Q: The target is a LysR family transcriptional regulator from Alphaproteobacteria, and the binder is a 69-residue miniprotein. The target's sequence, possibly a single domain of it, is: MLQHRQLEAFNAVMISGSTVRAAELMGVTQPAVSRLIAELEAAVRFGLFDRVRGRLVPTPEGKLFHREVEASFVGLDRLQNAAASIRDYGTGSIRIASLAAAGTVIVP
The starting binder is: SAYYFMPIKVNGKSYLLLVKFDEKKKTIKVIFKKGDEDKSYTITKTYKNPKDKEKALEEILKEVRKILQ

In silico complex, binder last:
């Protein structure tokens, strides 16, 4: 079963280029990011990265899978927006809703 | 520190941005890639008051779209 946190770690590594930097951006440890990636590779049953001189380099399968992950995050974003719209309609009052934080962390 | 992934579309192509907020430093950082290249782009803005967060993010997104154009 694919887990959202695994996909976030994968996105962060693909975008930032390293597990160390991804960990920094996510506010977790580098071993936690590496574990999430290893779990995701086990779940999809193909490698997402190769190791080249200690660097993680995306595999062709990883690049293809990342396109699908990006599409799923577009879908999630649409759901979050739809939920906000339904909430405003369901209250029966005019409210100016602030933009809600997306993803796994609440923006203070 | 808070983060989220923001999908955007530029010229019909979808991109996924990592947006990170640092409340202590009052900074917004956006990290993204232009394509399959190794290079990551990072744009950072600071803001003075919490009410200016949205404006700062808007300014970053303008620069992101310019780079991706």
Everything said here about structure and binding is computed, not measured. The first variant carries two mutations in the binder's first strand: glutamine in place of Tyr4 and tyrosine in place of Phe5. Tyr4 has no steady contact with the target, while Phe5 packs against the target's Glu8, Asn11, Ala12, Ile15 and Phe73. In terms of predicted binding, is this an improvement or a regression over the starting design?

A: A regression by prediction, and a large one, so the starting design remains the working design. The model no longer settles on a trustworthy placement of the binder, so there are no new contacts to read at either position. Tyr5 would bring a polar hydroxyl to a largely apolar site, which may hurt, but the two mutations came together and their effects can't be separated.

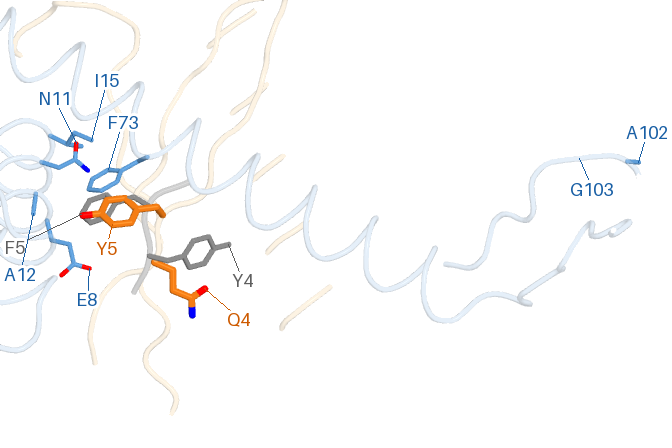
The binder mutations Phe5 to tyrosine and Tyr4 to glutamine near the target's Glu8, Asn11, Ala12, Ile15 and Phe73, with old side chains gray, new ones orange and target residues blue. The close-ups each come from a single predicted structure, whose polar contacts are dashed; a bond that most other predictions lack is treated as absent in the text.

Q: Next come glutamate in place of Asp36, in a loop, and alanine in place of Lys62, on the helix. Neither old residue touches the target steadily. What does the pair do to predicted binding?

A: It strengthens predicted binding, and both mutations are carried forward. Glu36 now packs against the target's Lys63 and forms a salt bridge with its Arg67. The binder shifts a little: its Glu37 gains a salt bridge with Lys63, while its Asp38 loses one with the target's Arg55. Ala62 still touches nothing. The likely reason is that the longer acidic side chain finds basic partners, though the alanine's share is not isolated.

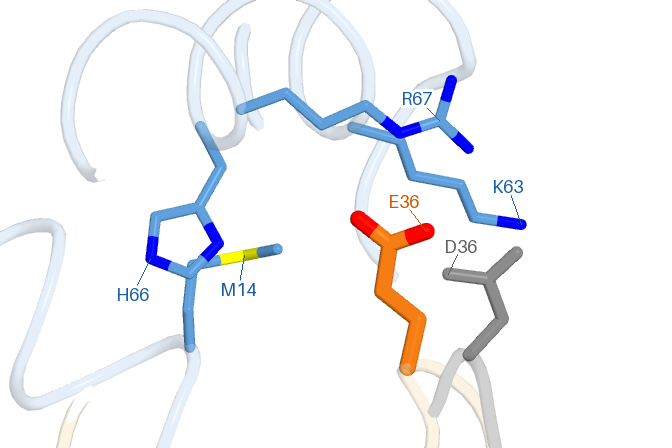
Glutamate in place of the binder's Asp36, near the target's Lys63, His66 and Arg67.

Q: Now alanine in place of Lys20, in the second strand. The lysine side chain hydrogen-bonds to the backbone of the target's Leu25 and packs against that same leucine. Is the variant an upgrade over the working design for predicted binding?

A: Yes, it's a predicted upgrade, and Ala20 joins the working design. The hydrogen bond is gone, but Ala20 still packs against Leu25, and after a small shift the binder's Leu18 also reaches the target's Ile15. A small apolar side chain probably suits Leu25 better than a charged one, enough to outweigh the lost bond.

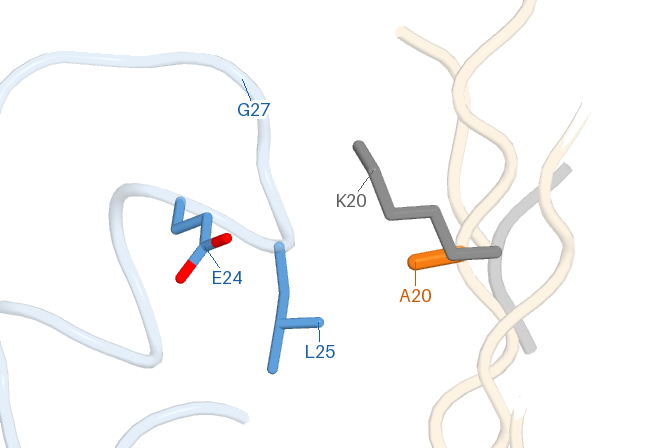
Alanine in place of the binder's Lys20, near the target's Glu24, Leu25 and Gly27.

Q: The next variant has tyrosine in place of Pro7, in the first strand, and aspartate in place of Glu37, in the loop. Pro7 packs against the target's Val74 and Asp77; Glu37 holds its salt bridge with Lys63. Improvement or regression?

A: A regression, and the model expects a large one; the working design stays as it is. Asp37 keeps the salt bridge with Lys63. Tyr7 keeps Val74 but loses Asp77, and the binder's Ser40 no longer hydrogen-bonds to the backbone of the target's Ile15. The bulky tyrosine may fit poorly where the compact proline sat, but this pair alone can't assign the blame.

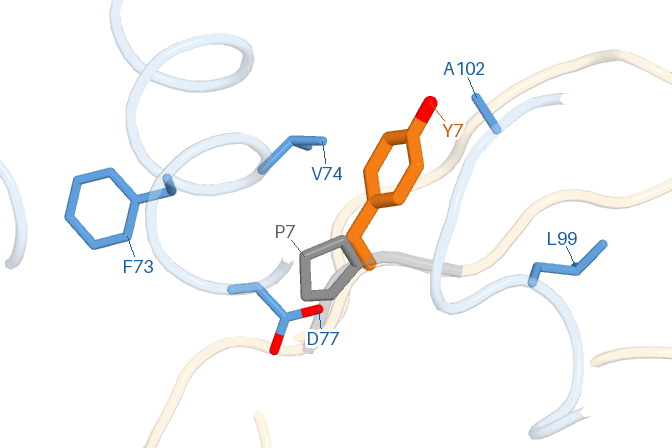
Tyrosine in place of the binder's Pro7, near the target's Phe73, Val74 and Asp77.

Q: Then take tyrosine in place of Pro7 by itself, with Glu37 left alone. The proline's contacts are the same, Val74 and Asp77. What does the single mutation do to predicted binding?

A: It weakens it greatly, and the mutation is not kept. So the tyrosine is enough to cause a large predicted loss without any change at position 37. Tyr7 again touches only Val74, and Ser40 again loses its bond to the backbone of Ile15. The binder's Tyr3 gains a hydrogen bond to the target's Arg5, which evidently doesn't compensate. Bulk at position 7 remains the likeliest problem.

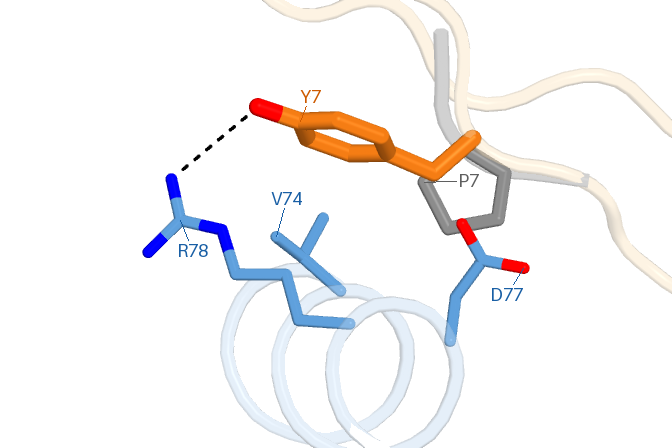
Tyrosine in place of the binder's Pro7, with the old binder laid onto the new pose, near the target's Val74, Asp77 and Arg78.

Q: Moving to the second strand: glycine in place of Leu16. In the working design, this leucine packs against the target's Asn11, Ile15 and Glu70. Is glycine an upgrade for predicted binding?

A: No, it's a downgrade, and a large one by prediction; Leu16 stays. Gly16 only grazes Ile15 and Glu70. The binder moves, and Tyr3 gives up its hydrogen bond to the target's Glu8 while Phe5 leaves Glu8 and Ala12. Glycine has no side chain to fill the space, which probably costs apolar packing.

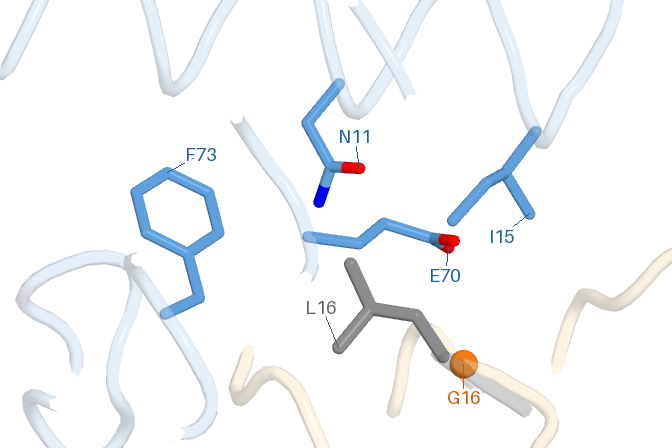
Glycine in place of the binder's Leu16, near the target's Asn11, Ile15, Glu70 and Phe73.

Q: The same glycine in place of Leu16 is now paired with glutamine in place of Tyr41, in the fourth strand. Tyr41 has no steady contact with the target; Leu16 has the contacts just described. Improvement or regression over the working design?

A: A regression, again predicted to be large, and neither mutation is kept. Gly16 still makes only marginal contact with Ile15 and Glu70, and Gln41 touches nothing on the target. Phe5 again leaves Glu8 and Ala12, and Leu18 loses the target's Leu25. The missing leucine side chain is the likely cause, since glycine alone already brings a large predicted loss.

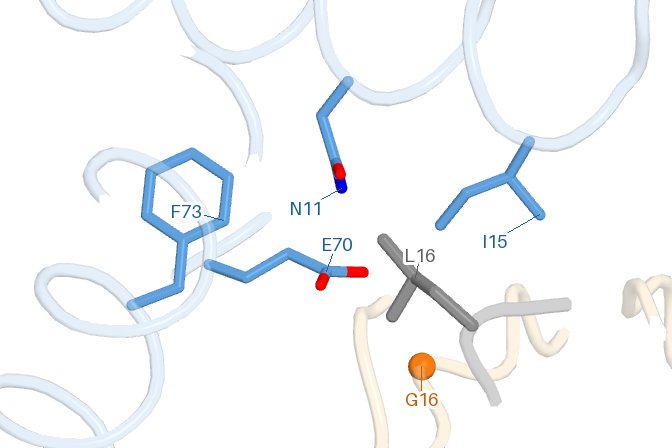
Glycine in place of the binder's Leu16, in the variant that also changes Tyr41, near the target's Asn11, Ile15, Glu70 and Phe73.

Q: What about threonine in place of Lys29, in the third strand? The lysine forms a salt bridge with the target's Glu24. What does losing that charge do to predicted binding?

A: Nothing notable; predicted binding holds steady, and the working design keeps Lys29. Thr29 packs against the target's Leu25 instead, while the binder's Leu16 and Leu18 both lose contact with Ile15. The new apolar contact may roughly offset the lost salt bridge, which suggests that this charge pair isn't essential.

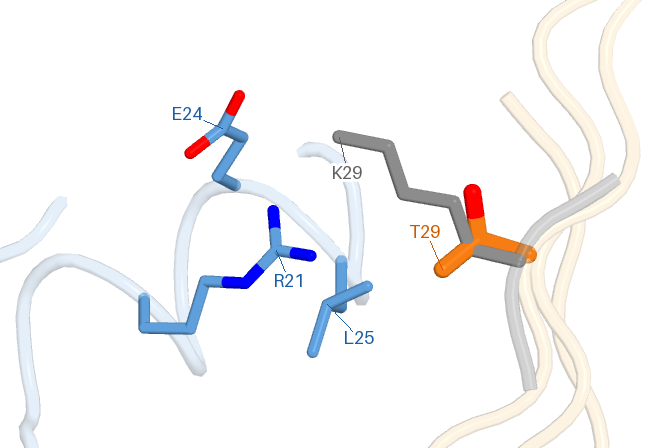
Threonine in place of the binder's Lys29, near the target's Arg21, Glu24 and Leu25.

Q: Two mutations again: phenylalanine in place of Tyr3, in the first strand, and aspartate in place of Glu36, in the loop. Tyr3 hydrogen-bonds to the target's Glu8 and packs against Glu8 and Met26. Glu36 packs against Lys63 and pairs with Arg67. Is this an upgrade?

A: No, it's a predicted downgrade, and a plain one; both old residues stay. Phe3 keeps the packing on Glu8 and Met26 but, lacking the hydroxyl, loses the hydrogen bond. Asp36 has no steady contact with the target, probably because its side chain is shorter. Either loss could matter, and the pair doesn't show which matters more.

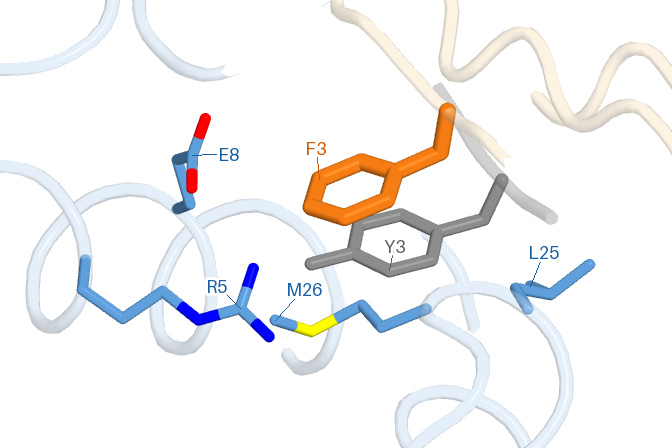
Phenylalanine in place of the binder's Tyr3, near the target's Arg5, Glu8, Leu25 and Met26.

Q: Back to position 16, with glutamine in place of Leu16. The leucine packs against the target's Asn11, Ile15 and Glu70. Glutamine is similar in length but polar. Improvement or regression?

A: A regression by prediction, plain but not among the largest, so leucine stays. Gln16 hydrogen-bonds to Asn11 and still packs against Ile15 and Glu70. Elsewhere, the binder's Lys29 ends up close to the target's Arg21, a pairing of like charges. Filling the space is apparently not enough here; an apolar side chain seems to be preferred over a polar one.

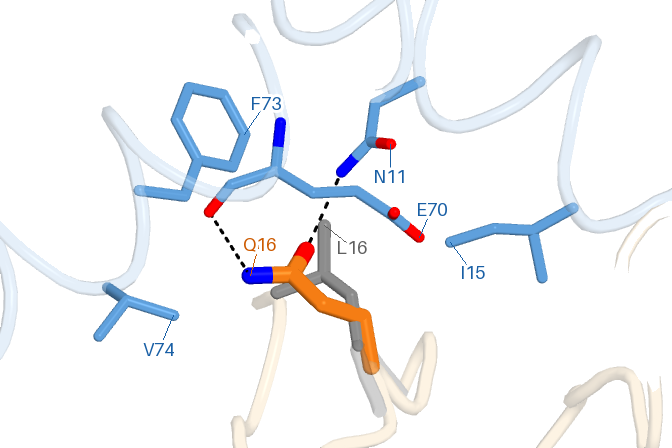
Glutamine in place of the binder's Leu16, near the target's Asn11, Ile15, Glu70, Phe73 and Val74.

Q: Now phenylalanine in place of Pro7, which packs against the target's Val74 and Asp77. This is an aromatic ring without tyrosine's hydroxyl. What does it do to predicted binding?

A: It weakens it greatly, and Pro7 stays. Phe7 actually touches more of the target, packing against Glu70, Phe73, Val74 and Thr104, but the binder shifts to a different pose. Since this ring has no hydroxyl, polarity can't be the whole problem at position 7; the size of an aromatic side chain is the more likely one.

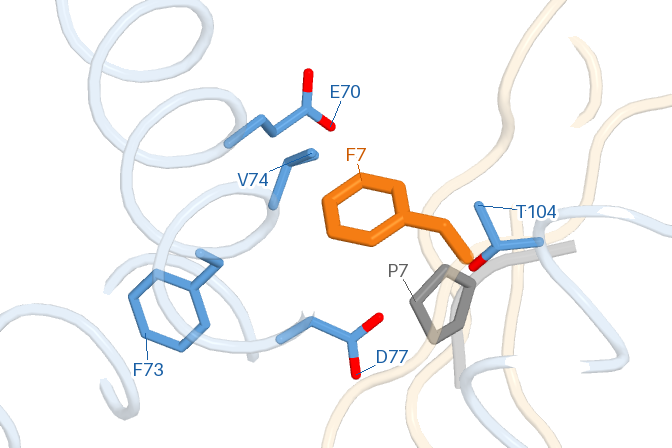
Phenylalanine in place of the binder's Pro7, near the target's Glu70, Phe73, Val74, Asp77 and Thr104.

Q: Next, threonine in place of Phe5. The phenylalanine packs against the target's Glu8, Asn11, Ala12, Ile15 and Phe73. Is the smaller, more polar residue an upgrade for predicted binding?

A: No, it's a plain downgrade in the predictions, and Phe5 stays. Thr5 reaches only Phe73. The pose shifts, and neighbors suffer: Tyr3 loses its hydrogen bond to Glu8, Pro7 leaves Val74 and Leu16 leaves Asn11. Threonine is probably too small to cover the surface that the phenylalanine ring covers.

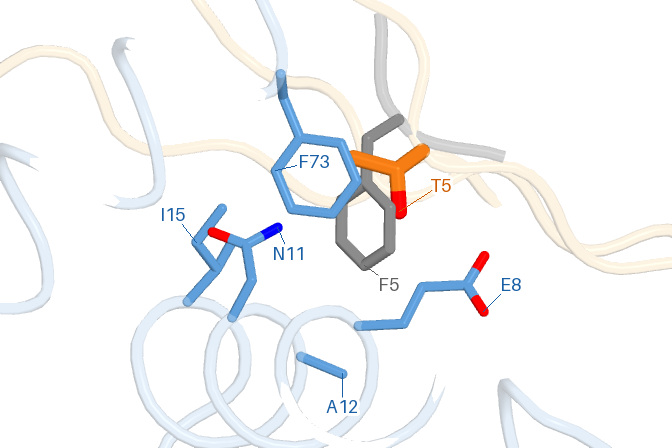
Threonine in place of the binder's Phe5, near the target's Glu8, Asn11, Ala12, Ile15 and Phe73.

Q: In the third strand, alanine in place of Ile31. The isoleucine packs against the target's Ile15 and Leu25, so this trims an apolar contact. Improvement or regression?

A: An improvement by prediction, and Ala31 is carried forward. The contacts don't readily explain it. Ala31 only skims Ile15 and Leu25, and Leu16 loses Ile15 and Glu70, now packing against Phe73. The one visible gain is the binder's Ser40 packing against the target's Ser16. Perhaps the smaller side chain relieves some crowding, but that is a guess.

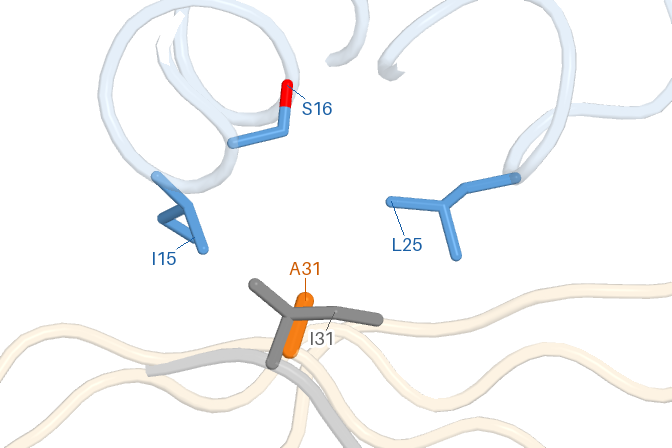
Alanine in place of the binder's Ile31, near the target's Ile15, Ser16 and Leu25.

Q: With Ala31 in the working design, tyrosine in place of Pro7 comes up again. The proline still packs against Val74 and Asp77. What does the mutation do to predicted binding in this new setting?

A: It weakens it, again by a large predicted margin, and it is not kept. Tyr7 now packs against Glu70, Phe73 and Val74, and its side chain hydrogen-bonds to the backbone of Glu70. Leu16 swaps Phe73 for Ile15. Even with these added contacts the variant falls well behind, consistent with an aromatic side chain being too large for this position.

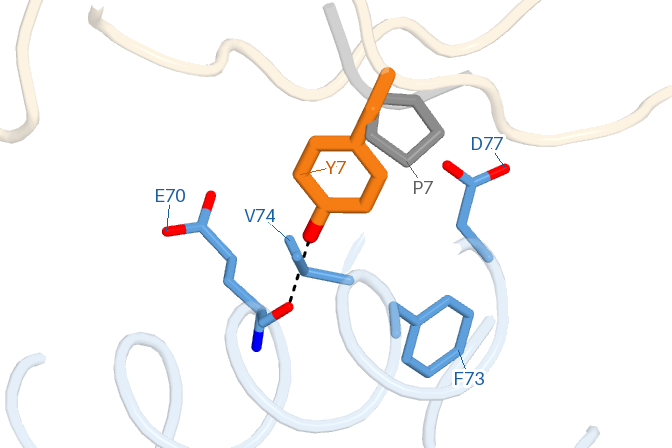
Tyrosine in place of the binder's Pro7, with Ala31 present, near the target's Glu70, Phe73, Val74 and Asp77.

Q: Now tyrosine in place of Pro7 together with glutamine in place of Ser14, in the second strand. Ser14 has no steady contact with the target, and Pro7 has its usual two. Is the pair an upgrade?

A: No, it's a predicted downgrade, and a large one; neither mutation is kept. The binder shifts, and Tyr7 packs against the target's Val74, Thr104 and Ile106, with its backbone hydrogen-bonding to the backbones of Val105 and Val107. Gln14 just reaches Ile106. New contacts again fail to rescue the loss of proline, though the glutamine's own effect is unknown.

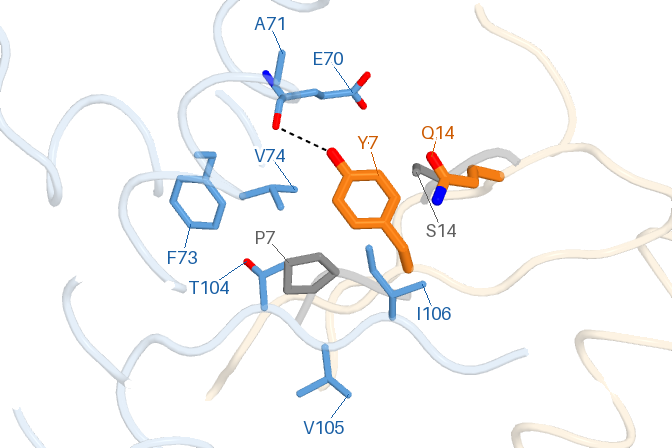
Tyrosine in place of the binder's Pro7 and glutamine in place of its Ser14, near the target's Glu70, Phe73, Val74, Thr104, Val105 and Ile106.

Q: Another pair: tyrosine in place of Pro7 and phenylalanine in place of Tyr47, in the fourth strand. Tyr47 doesn't touch the target steadily; Pro7 packs against Val74 and Asp77. Improvement or regression?

A: A regression, predicted to be large, and the working design is unchanged. Tyr7 keeps only Val74, Phe47 makes no steady contact, and Leu16 again trades Phe73 for Ile15. Tyrosine at position 7 is the likely source, as it brings a large predicted loss on its own.

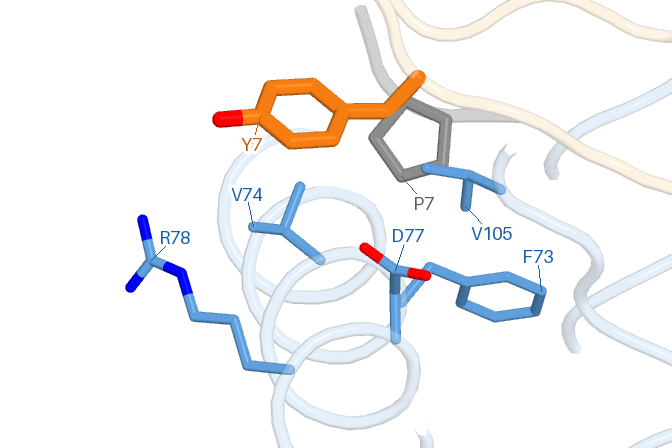
Tyrosine in place of the binder's Pro7, in the variant that also changes Tyr47, near the target's Phe73, Val74, Asp77, Arg78 and Val105.

Q: On the helix, alanine in place of Lys55. The lysine has no steady contact with the target. What does this do to predicted binding?

A: Nothing notable; predicted binding holds steady, and Lys55 stays in the working design. Ala55 doesn't touch the target either. With no contact before or after, a neutral result is unsurprising.

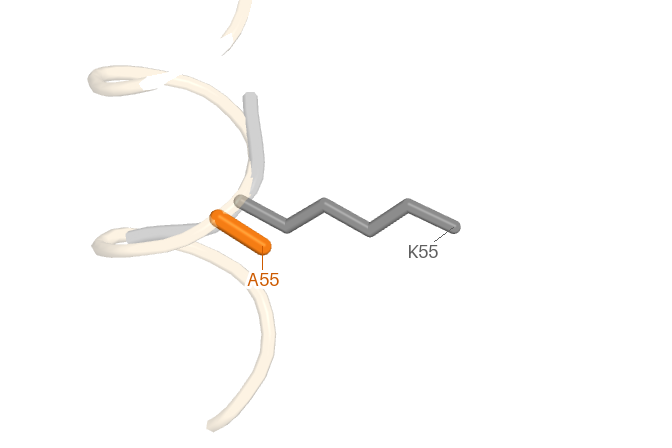
Alanine in place of the binder's Lys55, with no target residue close enough to be drawn.

Q: Glycine in place of Leu16 returns, now with Ala31 present. In this working design the leucine packs against the target's Phe73. Is glycine an upgrade this time?

A: No, it's a downgrade, and a large one by prediction; Leu16 stays. Gly16 only brushes Ile15 and Glu70. The binder shifts, Tyr3 loses its hydrogen bond to Glu8, and Phe5 leaves Glu8 and Asn11. As before, the absence of an apolar side chain is the probable cause.

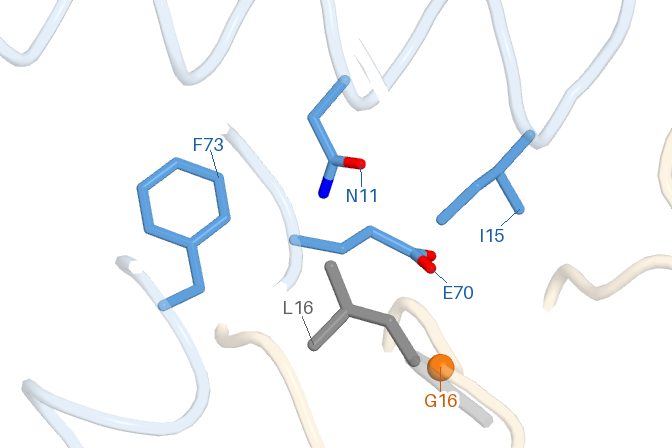
Glycine in place of the binder's Leu16, with Ala31 present, near the target's Asn11, Ile15, Glu70 and Phe73.

Q: Now alanine in place of Leu18, also in the second strand. The leucine packs against the target's Ala12 and Leu25. Improvement or regression over the working design?

A: A regression, and a large one in the predictions, so Leu18 is kept. Ala18 packs against Ile15 but gives up Ala12 and Leu25. Leu16 picks up Ile15 and Glu70, yet the binder's Thr42 loses its hydrogen bond to the target's Arg21. Alanine is probably too small to replace leucine's apolar packing here.

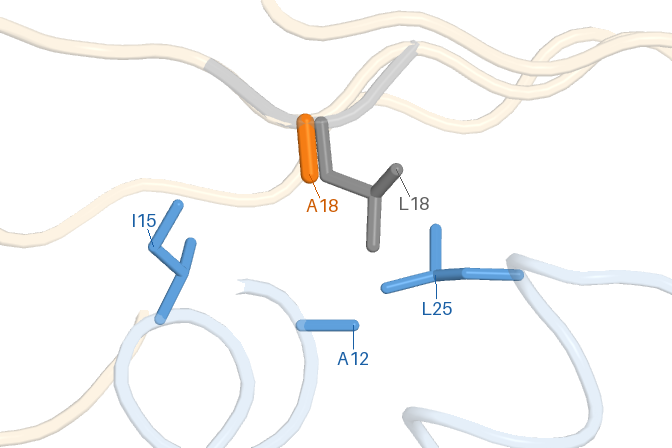
Alanine in place of the binder's Leu18, near the target's Ala12, Ile15 and Leu25.

Q: Which design stands at the end?

A: The one carrying Glu36, Ala62, Ala20 and Ala31, which is predicted to bind far better than the starting design. Its sequence is: SAYYFMPIKVNGKSYLLLVAFDEKKKTIKVAFKKGEEDKSYTITKTYKNPKDKEKALEEILAEVRKILQ

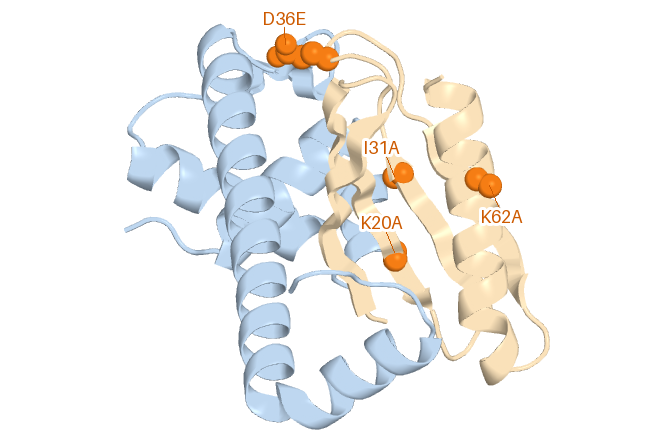
The whole final complex, with the target pale blue, the binder pale orange and the side chains that differ from the starting design shown as orange spheres.

Q: So what does this target want from a binder?

A: The predictions favor an apolar core on the first two strands, set against the target's helices. Position 5 wants a large aromatic: threonine does worse, and tyrosine fails in a variant that also changes Tyr4. Positions 16 and 18 want leucine; glycine or glutamine at 16 and alanine at 18 all lose predicted binding. Position 7 wants compact proline, and aromatics there are best avoided, even when they touch more of the target.

Small is not always worse, though. Alanine is favored at positions 20 and 31, near the target's Leu25, so each apolar contact has to be judged by its place.

Around the core, acidic residues at positions 36 and 37 suit the target's Lys63 and Arg67. Glutamate looks better than aspartate at 36, though each test there included a second mutation. Tyrosine at position 3 is worth keeping for its bond to Glu8, with the same caution. The salt bridge from Lys29 seems optional, and so does the lysine at 55, which lies away from the target. Above all, the predictions warn against counting contacts: several variants gain them and still fall behind.